# Fitting a nanobody to a bacterial ester cyclase

An aspartate stands out in the target site on this bacterial ester cyclase: it projects from a helix, carrying a negative charge right beside a pocket of hydrophobic side chains.

Target sequence: MLHAFYRDYIDCLNRQDWDQLGRYVAGDVRHNGRLLGLSGYRSMLVKDFEDIPDLLFKIDRLACEPPLIAARLKFDCSPKGSFLGLAINGRRISFAENVFYEVTNGKIADVFSVIDKTAIEDQIGK

Starting nanobody: EVQLVESGGGLVQPGGSLRLSCAASGFTFSRYTMGWFRQAPGQEREFVALISSRGSYTDYSDSARGRFTISRDNAKNTVYLQMNSLKPEDTGVYFCAAFNWSMFADPGDDDYWGQGTQVTVSS

This is the structural model for those sequences.
């Protein structure tokens, strides 16, 4: 069931269990049209958790219609330096991600993500 | 202007070694994950090695693991690939690539690619 699969994937991310990531993510995974592969996907996540030590992926909305997963993820965290080209410098920010996944052969093979950057800009620009 | 310039390719006999270098400019090198990819004629470009922006994480294709070592020097804006125990199947054009991927990256962010350097392993 894709709901249980996705919740397990998010738990894997939040545990930072990079050795197990290949259970959920395809070896040729693409992210926003770019071929990262599993190695690139891991490296990206390692960097994100280094840049945002309090990062936590929280599922706000989830819909599954095989082969698609659609999620809205919520974040409340404190990036150390620049984030999305914005000087956050340790400020606590809250924002959402809207993301579609395509599942192929039981693994995430394509990821299409959009971040609500305007919400972050409003929080830091005031 | 972004530039990735590979060097160190050449002709080598099976069992030999080469050290590839990739000099980067025009972007903040220390914020980018770096990789090496290769392409044989008539084949798709394939992953060889990857190193995270701070150098804390590396990964290799199955064919490279144990024989190749990726490293980086952020002070010199350079990434390296030490290739040992070379085989004829390692022949191809080797590309340096730079990725500023985040789970939160803007859709418009670009990957950067070098022009490639030829590696030929001939028996």
């Amino acid at each position: 069931m894709l709901h249980a699969f996705y919740r397990d994937y998010i738990d894997c991310l939040n545990r930072q269990d990079w050795d197990q990531l290949g259970r959920y993510v395809a070896g040729d995974v693409r992210h926003n049209g770019r071929l990262l592969g599993l190695s690139g996907y891991r490296s990206m996540l390692v960097k994100d958790f280094e840049d945002i030590p309090d990062l936590l992926f929280k599922i706000d909305r989830l819909a599954c219609e095989p082969p698609l997963i659609a999620a809205r993820l919520k974040f409340d965290c404190s990036p150390k330096g620049s984030f999305l080209g914005l000087a956050i410098n340790g400020r606590r920010i809250s924002f959402a991600e809207n993301v579609f996944y395509e599942v192929t052969n039981g693994k995430i093979a394509d990821v299409f993500s959009v971040i609500d950057k305007t919400a972050i800009e409003d929080q830091i620009g005031k | 202007e972004v530039q990735l310039v590979e060097s160190g390719g050449g002709l080598v006999q099976p069992g030999g070694s080469l050290r590839l270098s990739c000099a980067a400019s025009g972007f903040t090198f220390s914020r980018y994950t770096m990789g090496w990819f290769r392409q044989a004629p008539g084949q798709e470009r394939e992953f060889v090695a990857l190193i995270s922006s701070r150098g804390s994480y590396t990964d290799y294709s199955d064919s490279a693991r144990g024989r190749f070592t990726i490293s980086r020097d952020n002070a010199k804006n350079t990434v390296y690939l030490q290739m040992n125990s070379l085989k004829p199947e390692d022949t191809g054009v080797y590309f340096c690539a730079a990725f500023n991927w985040s789970m939160f990256a803007d859709p418009g962010d670009d990957d950067y690619w070098g022009q490639g350097t030829q590696v030929t392993v001939s028996s």

That aspartate is the target's Asp48. Numbering runs sequentially along each chain and follows no antibody scheme. All structures and outcomes here are computed predictions, and binding has not been measured.

Each candidate makes one or more swaps in the template, the best binder so far, beginning with the starting nanobody.

## CDR1 and CDR2 along the target helix

What happens when Arg54 in CDR2 is swapped to Ser?

Result: A predicted gain, and Ser54 enters the template. Arginine rests against the target's Glu50 but also lies near its positively charged Lys80. Serine hydrogen-bonds to Glu50, so it probably keeps a useful partner while shedding the repulsion.

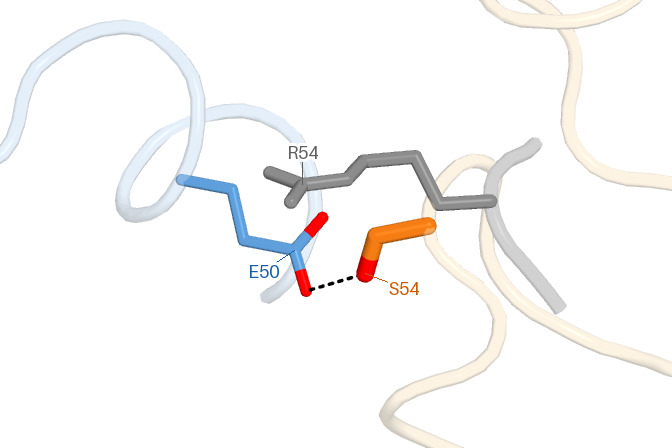
Arg54 to Ser beside target Glu50, with the old side chain in gray, the new one in orange and target residues in blue. Each close-up shows one of several predicted models, with close polar atoms joined by dashes; the discussion ignores those that don't recur across predictions.

How does Thr33 to Ile, in CDR1, fare?

Result: It outperforms the template in silico and is kept. Threonine's hydrogen bond to target Ser43 gives way to packing against Ser43 and Lys47, while binder Leu50 loses its contact with Ser43. A larger nonpolar group may suit the hydrocarbon stem of the lysine.

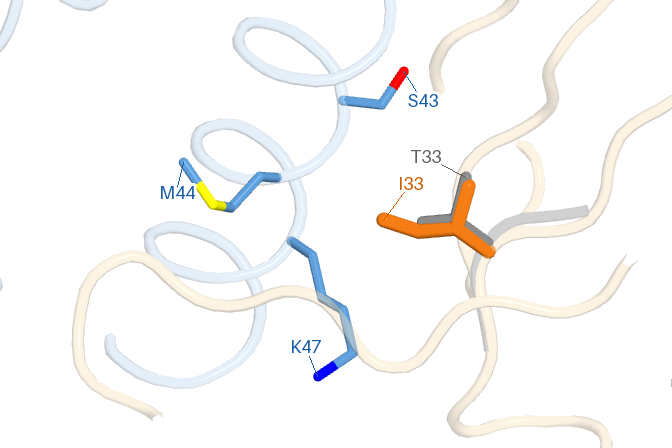
Thr33 to Ile, with target Ser43, Met44 and Lys47.

## CDR3 in and around the hydrophobic pocket

What is the effect of Phe104 to Leu in CDR3?

Result: A large predicted loss, so the template stands. Phenylalanine sits among the target's Asp48, Ile52, Leu55, Phe75, Phe83, Phe95 and Ile115. Leucine no longer reaches Asp48, Ile52 or Leu55, which suggests that a hydrophobic side chain must also fill this pocket.

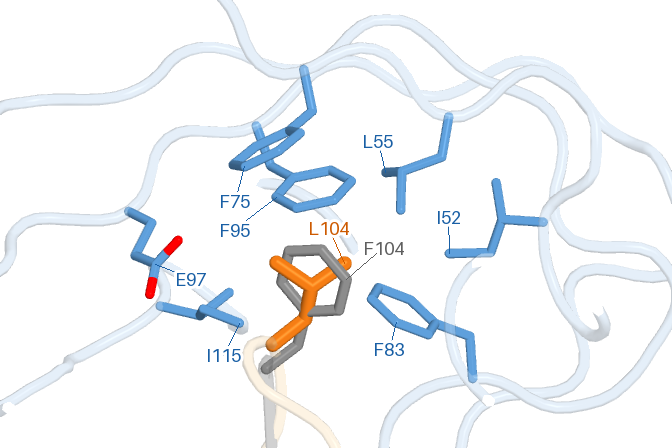
Phe104 to Leu among target Ile52, Leu55, Phe75, Phe83, Phe95 and Ile115.

What follows from pairing Ser102 to Thr with Asp111 to Thr, both in CDR3?

Result: The pair is expected to hurt and is dropped. Thr102 preserves the hydrogen bond to target Asp48, while Thr111 replaces a salt bridge to target Arg34 with a hydrogen bond. The lost charge pairing is a plausible cause, though neither swap is tested alone.

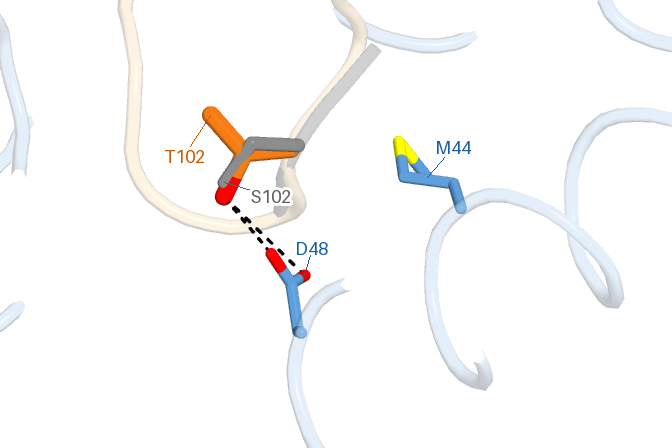
Ser102 to Thr, with target Met44 and Asp48.

How does a candidate with Phe104 to Trp and Asp109 to Tyr compare?

Result: It underperforms in silico, leaving the template unchanged. Tryptophan loses the target's Phe95, reaches its Phe57 and hydrogen-bonds to its Glu97, and binder Met103 gains a backbone hydrogen bond to target His31. Position 109 only grazes target Arg34 either way. The bigger ring may fit less comfortably despite its new contacts, but the tyrosine could also contribute.

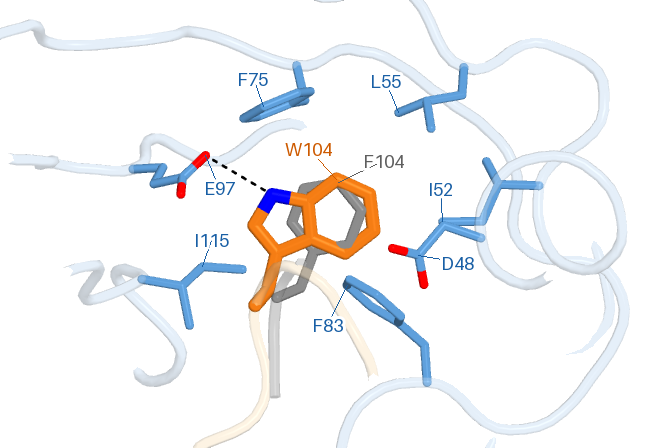
Phe104 to Trp among target Asp48, Ile52, Leu55, Phe75, Phe83, Glu97 and Ile115.

What does Ala105 to Pro do in CDR3?

Result: This swap is predicted to be beneficial and joins the template. Alanine skims the target's Asn32 and Leu84, whereas proline settles against its His31 and Ser113. Binder Met103 also reaches target Phe57, and binder Asp106 gains contact with target Leu84 and a salt bridge to Lys117. The benefit may come from these shifts in the surrounding loop.

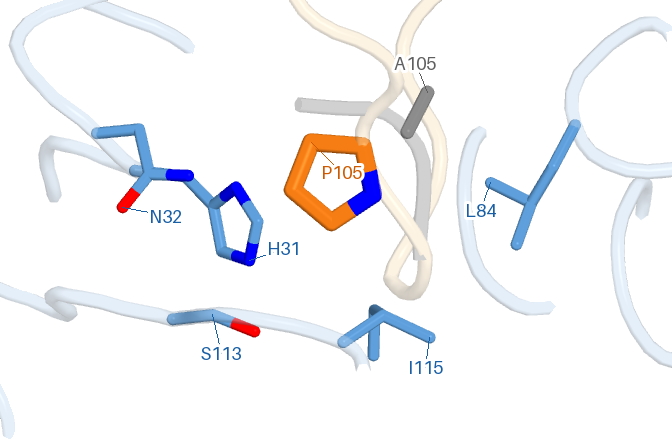
Ala105 to Pro, with target His31, Asn32, Leu84 and Ser113.

## Around the charged residues of the helix

What comes of Ser53 to Asp in CDR2 together with Asp111 to Gln in CDR3?

Result: The candidate is predicted to bind more weakly and is set aside. Asp53 adds a salt bridge to the existing contact with target Lys47, but lies near the target's acidic Glu50 and Asp51. Gln111 gives up the salt bridge to target Arg34, and binder Met103 loses target Phe57. Repulsion, lost contacts or both could outweigh the new bridge.

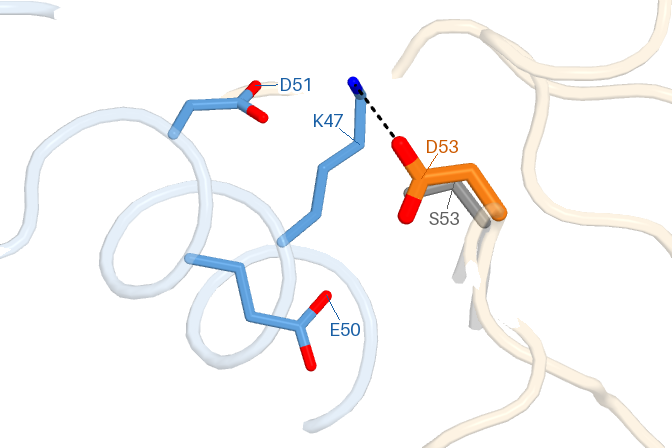
Ser53 to Asp, with target Lys47, Glu50 and Asp51.

How do Ser102 to Ile and Phe104 to Leu behave together?

Result: They are predicted to be strongly deleterious, and neither is kept. The binder cannot be placed reliably, so the fate of its hydrogen bond to target Asp48 and its pocket contacts is unknown. Leu104 already gives a large predicted loss alone, leaving the role of Ile102 unclear.

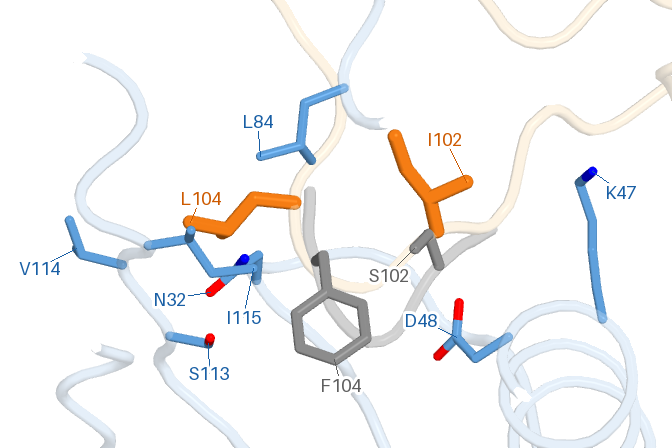
Ser102 to Ile and Phe104 to Leu, with target Asn32, Lys47, Asp48, Leu84 and Ile115.

What is the outcome of Ser53 to Pro plus Tyr57 to Leu in CDR2?

Result: The pair is expected to help, and both pass into the template. Pro53 still leans on target Lys47, and Leu57 retains tyrosine's contacts with target Arg42, Ser43 and Val46. The new contacts appear in CDR3, where Asn100 gains a hydrogen bond and Trp101 a backbone hydrogen bond to target Lys47. The binder may sit better on the helix, though neither swap can take sole credit.

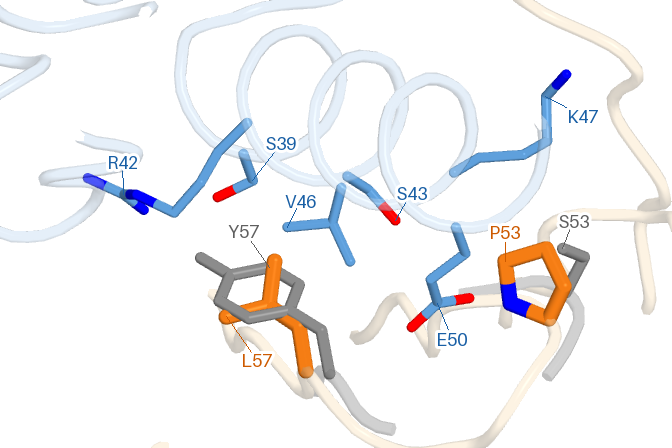
Ser53 to Pro and Tyr57 to Leu, with target Arg42, Ser43, Val46 and Lys47.

How does Asn100 to Asp, in CDR3, affect the design?

Result: It is predicted to be neutral, and Asn100 stays. The hydrogen bond to target Lys47 becomes a salt bridge. The cost of drawing a charged group out of water may cancel the added attraction.

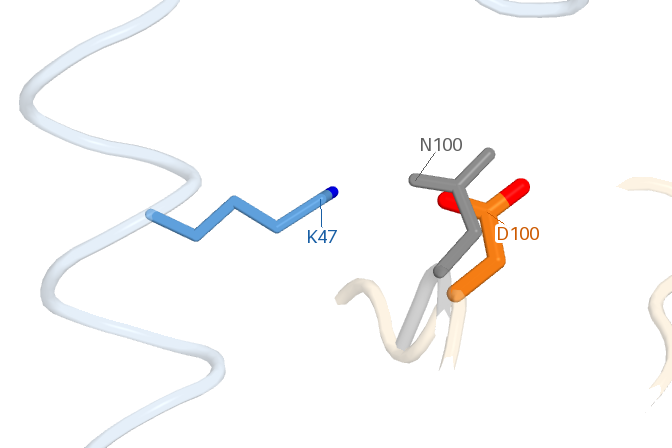
Asn100 to Asp beside target Lys47.

What happens with Asp59 to Arg in CDR2?

Result: Binding is predicted to be much weaker, so Asp59 remains. Aspartate hydrogen-bonds to target Ser39 and forms a salt bridge with Arg42. Arginine still touches both, but makes neither bond and puts positive charge beside positive charge, the likely source of the loss. Binder Leu57 also loses target Ser43, and binder Trp101 its backbone bond to Lys47.

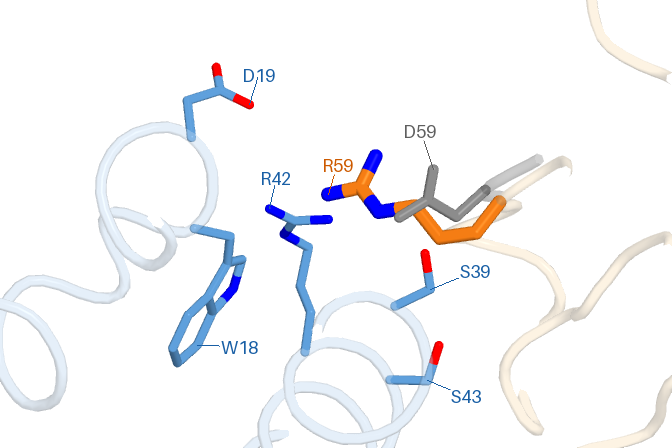
Asp59 to Arg, with target Ser39, Arg42 and Ser43.

## The pocket, its rim and the helix face

How does Pro105 to Ser compare with the template?

Result: The two perform about equally in silico, and proline is retained. Serine trades packing against the target's His31 and Ser113 for glancing contact with its His31, Asn32 and Leu84, and binder Asp106 loses Leu84. New contacts may compensate: binder Ser52 meets target Val46, binder Pro107 meets target Asn32, and binder Ser54 gains a backbone hydrogen bond to target Glu50.

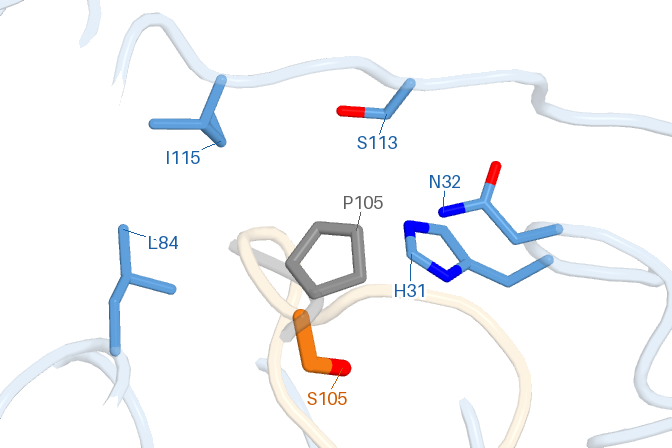
Pro105 to Ser, with target His31, Asn32, Leu84 and Ser113.

What do Ser52 to Arg in CDR2 and Asp106 to Glu in CDR3 produce?

Result: A large predicted loss, and both are discarded. Where serine only brushes the helix, Arg52 hydrogen-bonds to target Ser43 and presses on Val46. Glu106 keeps target Leu84, bonds to the backbone of Gly85 and pairs with Lys117. However, binder Ser54 and Ser56 lose their hydrogen bonds to target Glu50, and binder Leu57 loses target Arg42. The bulky arginine may displace CDR2, although its effect is not isolated.

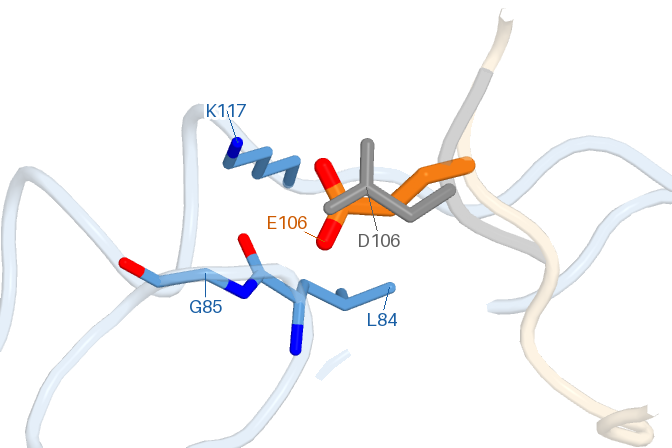
Asp106 to Glu, with target Leu84, Gly85 and Lys117.

What about Ser52 to Thr combined with Asp109 to Glu?

Result: This candidate is predicted to bind more tightly and becomes the template. Thr52 turns a light touch on target Ser43 and Val46 into steady packing, while position 109 has no lasting target contact before or after. Binder Leu57 loses target Ser43, Asn100 loses its bond to target Lys47, and Met103 stops packing against target Asp48. Threonine's extra methyl may fill a small gap, but a contribution from Glu109 cannot be excluded.

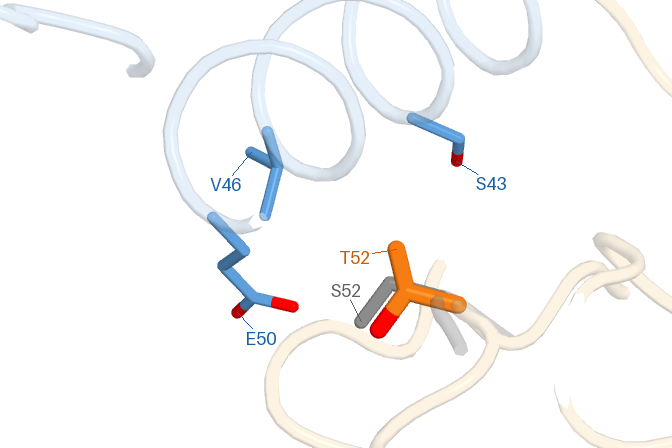
Ser52 to Thr, with target Ser43, Val46 and Glu50.

What is the effect of Arg31 to Thr in CDR1?

Result: Essentially no change is predicted, and the template keeps Arg31. Arginine only grazes target Lys47 and Ser82, and threonine grazes Lys47 alone, so this position appears to contribute little.

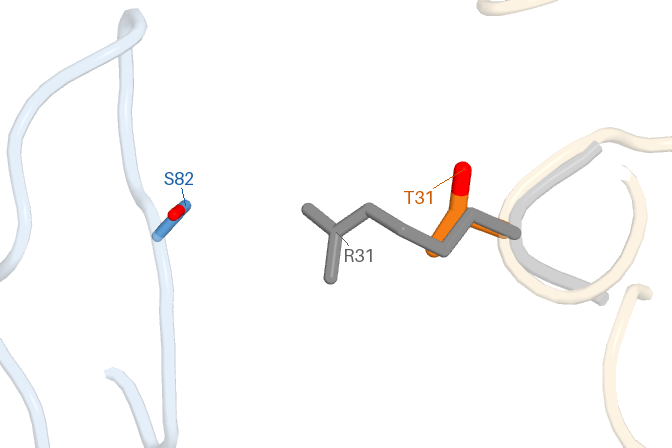
Arg31 to Thr, with target Ser82.

How do Ser102 to Asp and Asp106 to Lys fare in CDR3?

Result: They are expected to hurt badly and are not carried forward. Asp102 replaces the hydrogen bond to target Asp48 with a nearby like charge. Lys106 loses the salt bridge to target Lys117 and scarcely reaches Leu84. Binder Met103 loses target Tyr41, and binder Phe104 loses target Asp48 and Ile52. Elsewhere, binder Trp101 meets target Arg34, and binder Arg31 pairs with target Asp51 while nearing the positive Lys47. Either charge change could be unseating the loop.

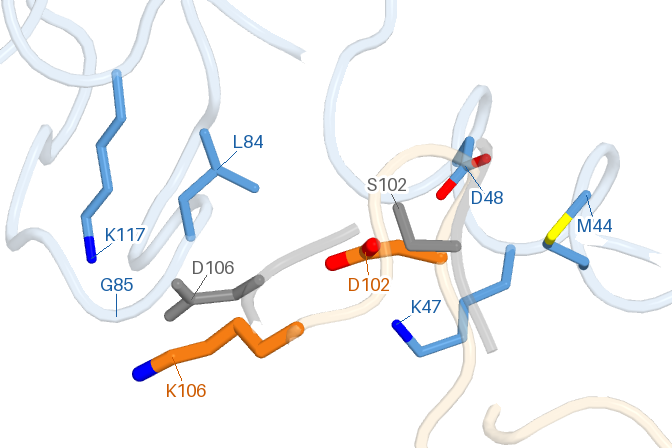
Ser102 to Asp and Asp106 to Lys, with target Lys47, Asp48, Leu84 and Lys117.

What follows from Trp101 to Leu with Phe104 to Val?

Result: The candidate underperforms by a wide margin in silico, and the template holds. Leu101 keeps the target's Leu36, Met44 and Lys47 but exchanges its Gly40 for Arg34. Val104 loses the pocket and rests on target Leu84. Binder Met103 shifts from target Tyr41 and Met44 to Asp48, Phe75 and Ile115, and binder Ser102 loses its bond to Asp48. Valine is probably too small for the pocket, though Leu101 may share the blame.

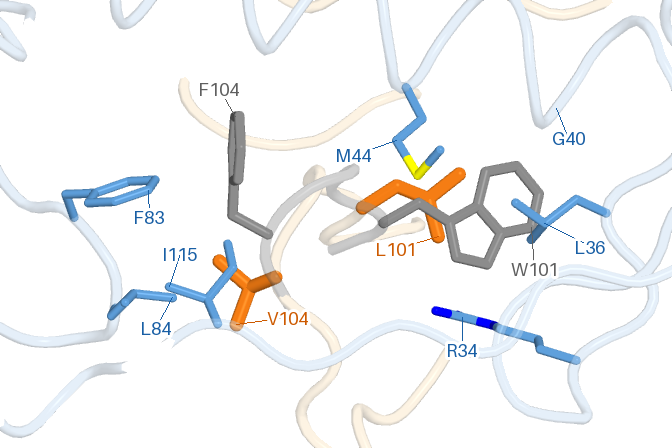
Trp101 to Leu and Phe104 to Val, with target Arg34, Leu36, Met44, Phe83, Leu84 and Ile115.

## The whole interface

The best design is the template established by Ser52 to Thr and Asp109 to Glu. It also carries Thr33 to Ile, Ser53 to Pro, Arg54 to Ser, Tyr57 to Leu and Ala105 to Pro. It far outperforms the starting nanobody in silico, and its interface is predicted with confidence.

Final sequence: EVQLVESGGGLVQPGGSLRLSCAASGFTFSRYIMGWFRQAPGQEREFVALITPSGSLTDYSDSARGRFTISRDNAKNTVYLQMNSLKPEDTGVYFCAAFNWSMFPDPGEDDYWGQGTQVTVSS

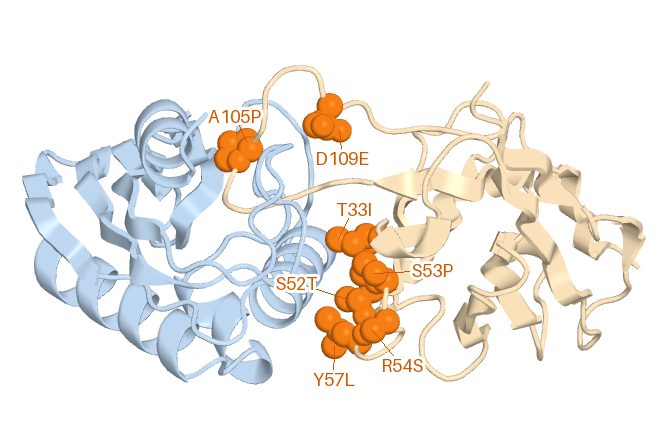
The final complex, with the target in pale blue, the binder in pale orange and side chains that differ from the start as orange spheres.

The predictions favor a CDR3 anchored by phenylalanine at 104 in the hydrophobic pocket. Beside it, Trp101 covers the target's Leu36, Gly40 and Met44, and Met103 covers its Tyr41, Met44, Leu45 and Phe57. A small hydroxyl side chain at binder position 102 suits target Asp48, while proline and serine serve about equally at 105.

Along the helix, the favored binder has modestly sized packing residues (Ile33, Thr52, Pro53 and Leu57) and serines at 54 and 56 that hydrogen-bond to target Glu50. Its aspartates at 59, 106 and 111 meet the target's Arg42, Lys117 and Arg34, respectively, with the clearest evidence for Asp59.

The predictions argue most directly against leucine at binder position 104 and arginine at 59. Paired swaps also caution, less conclusively, against valine or tryptophan at 104, a long side chain at 52, negative charge at 53 or 102, positive charge at 106, and removing the acid at 111.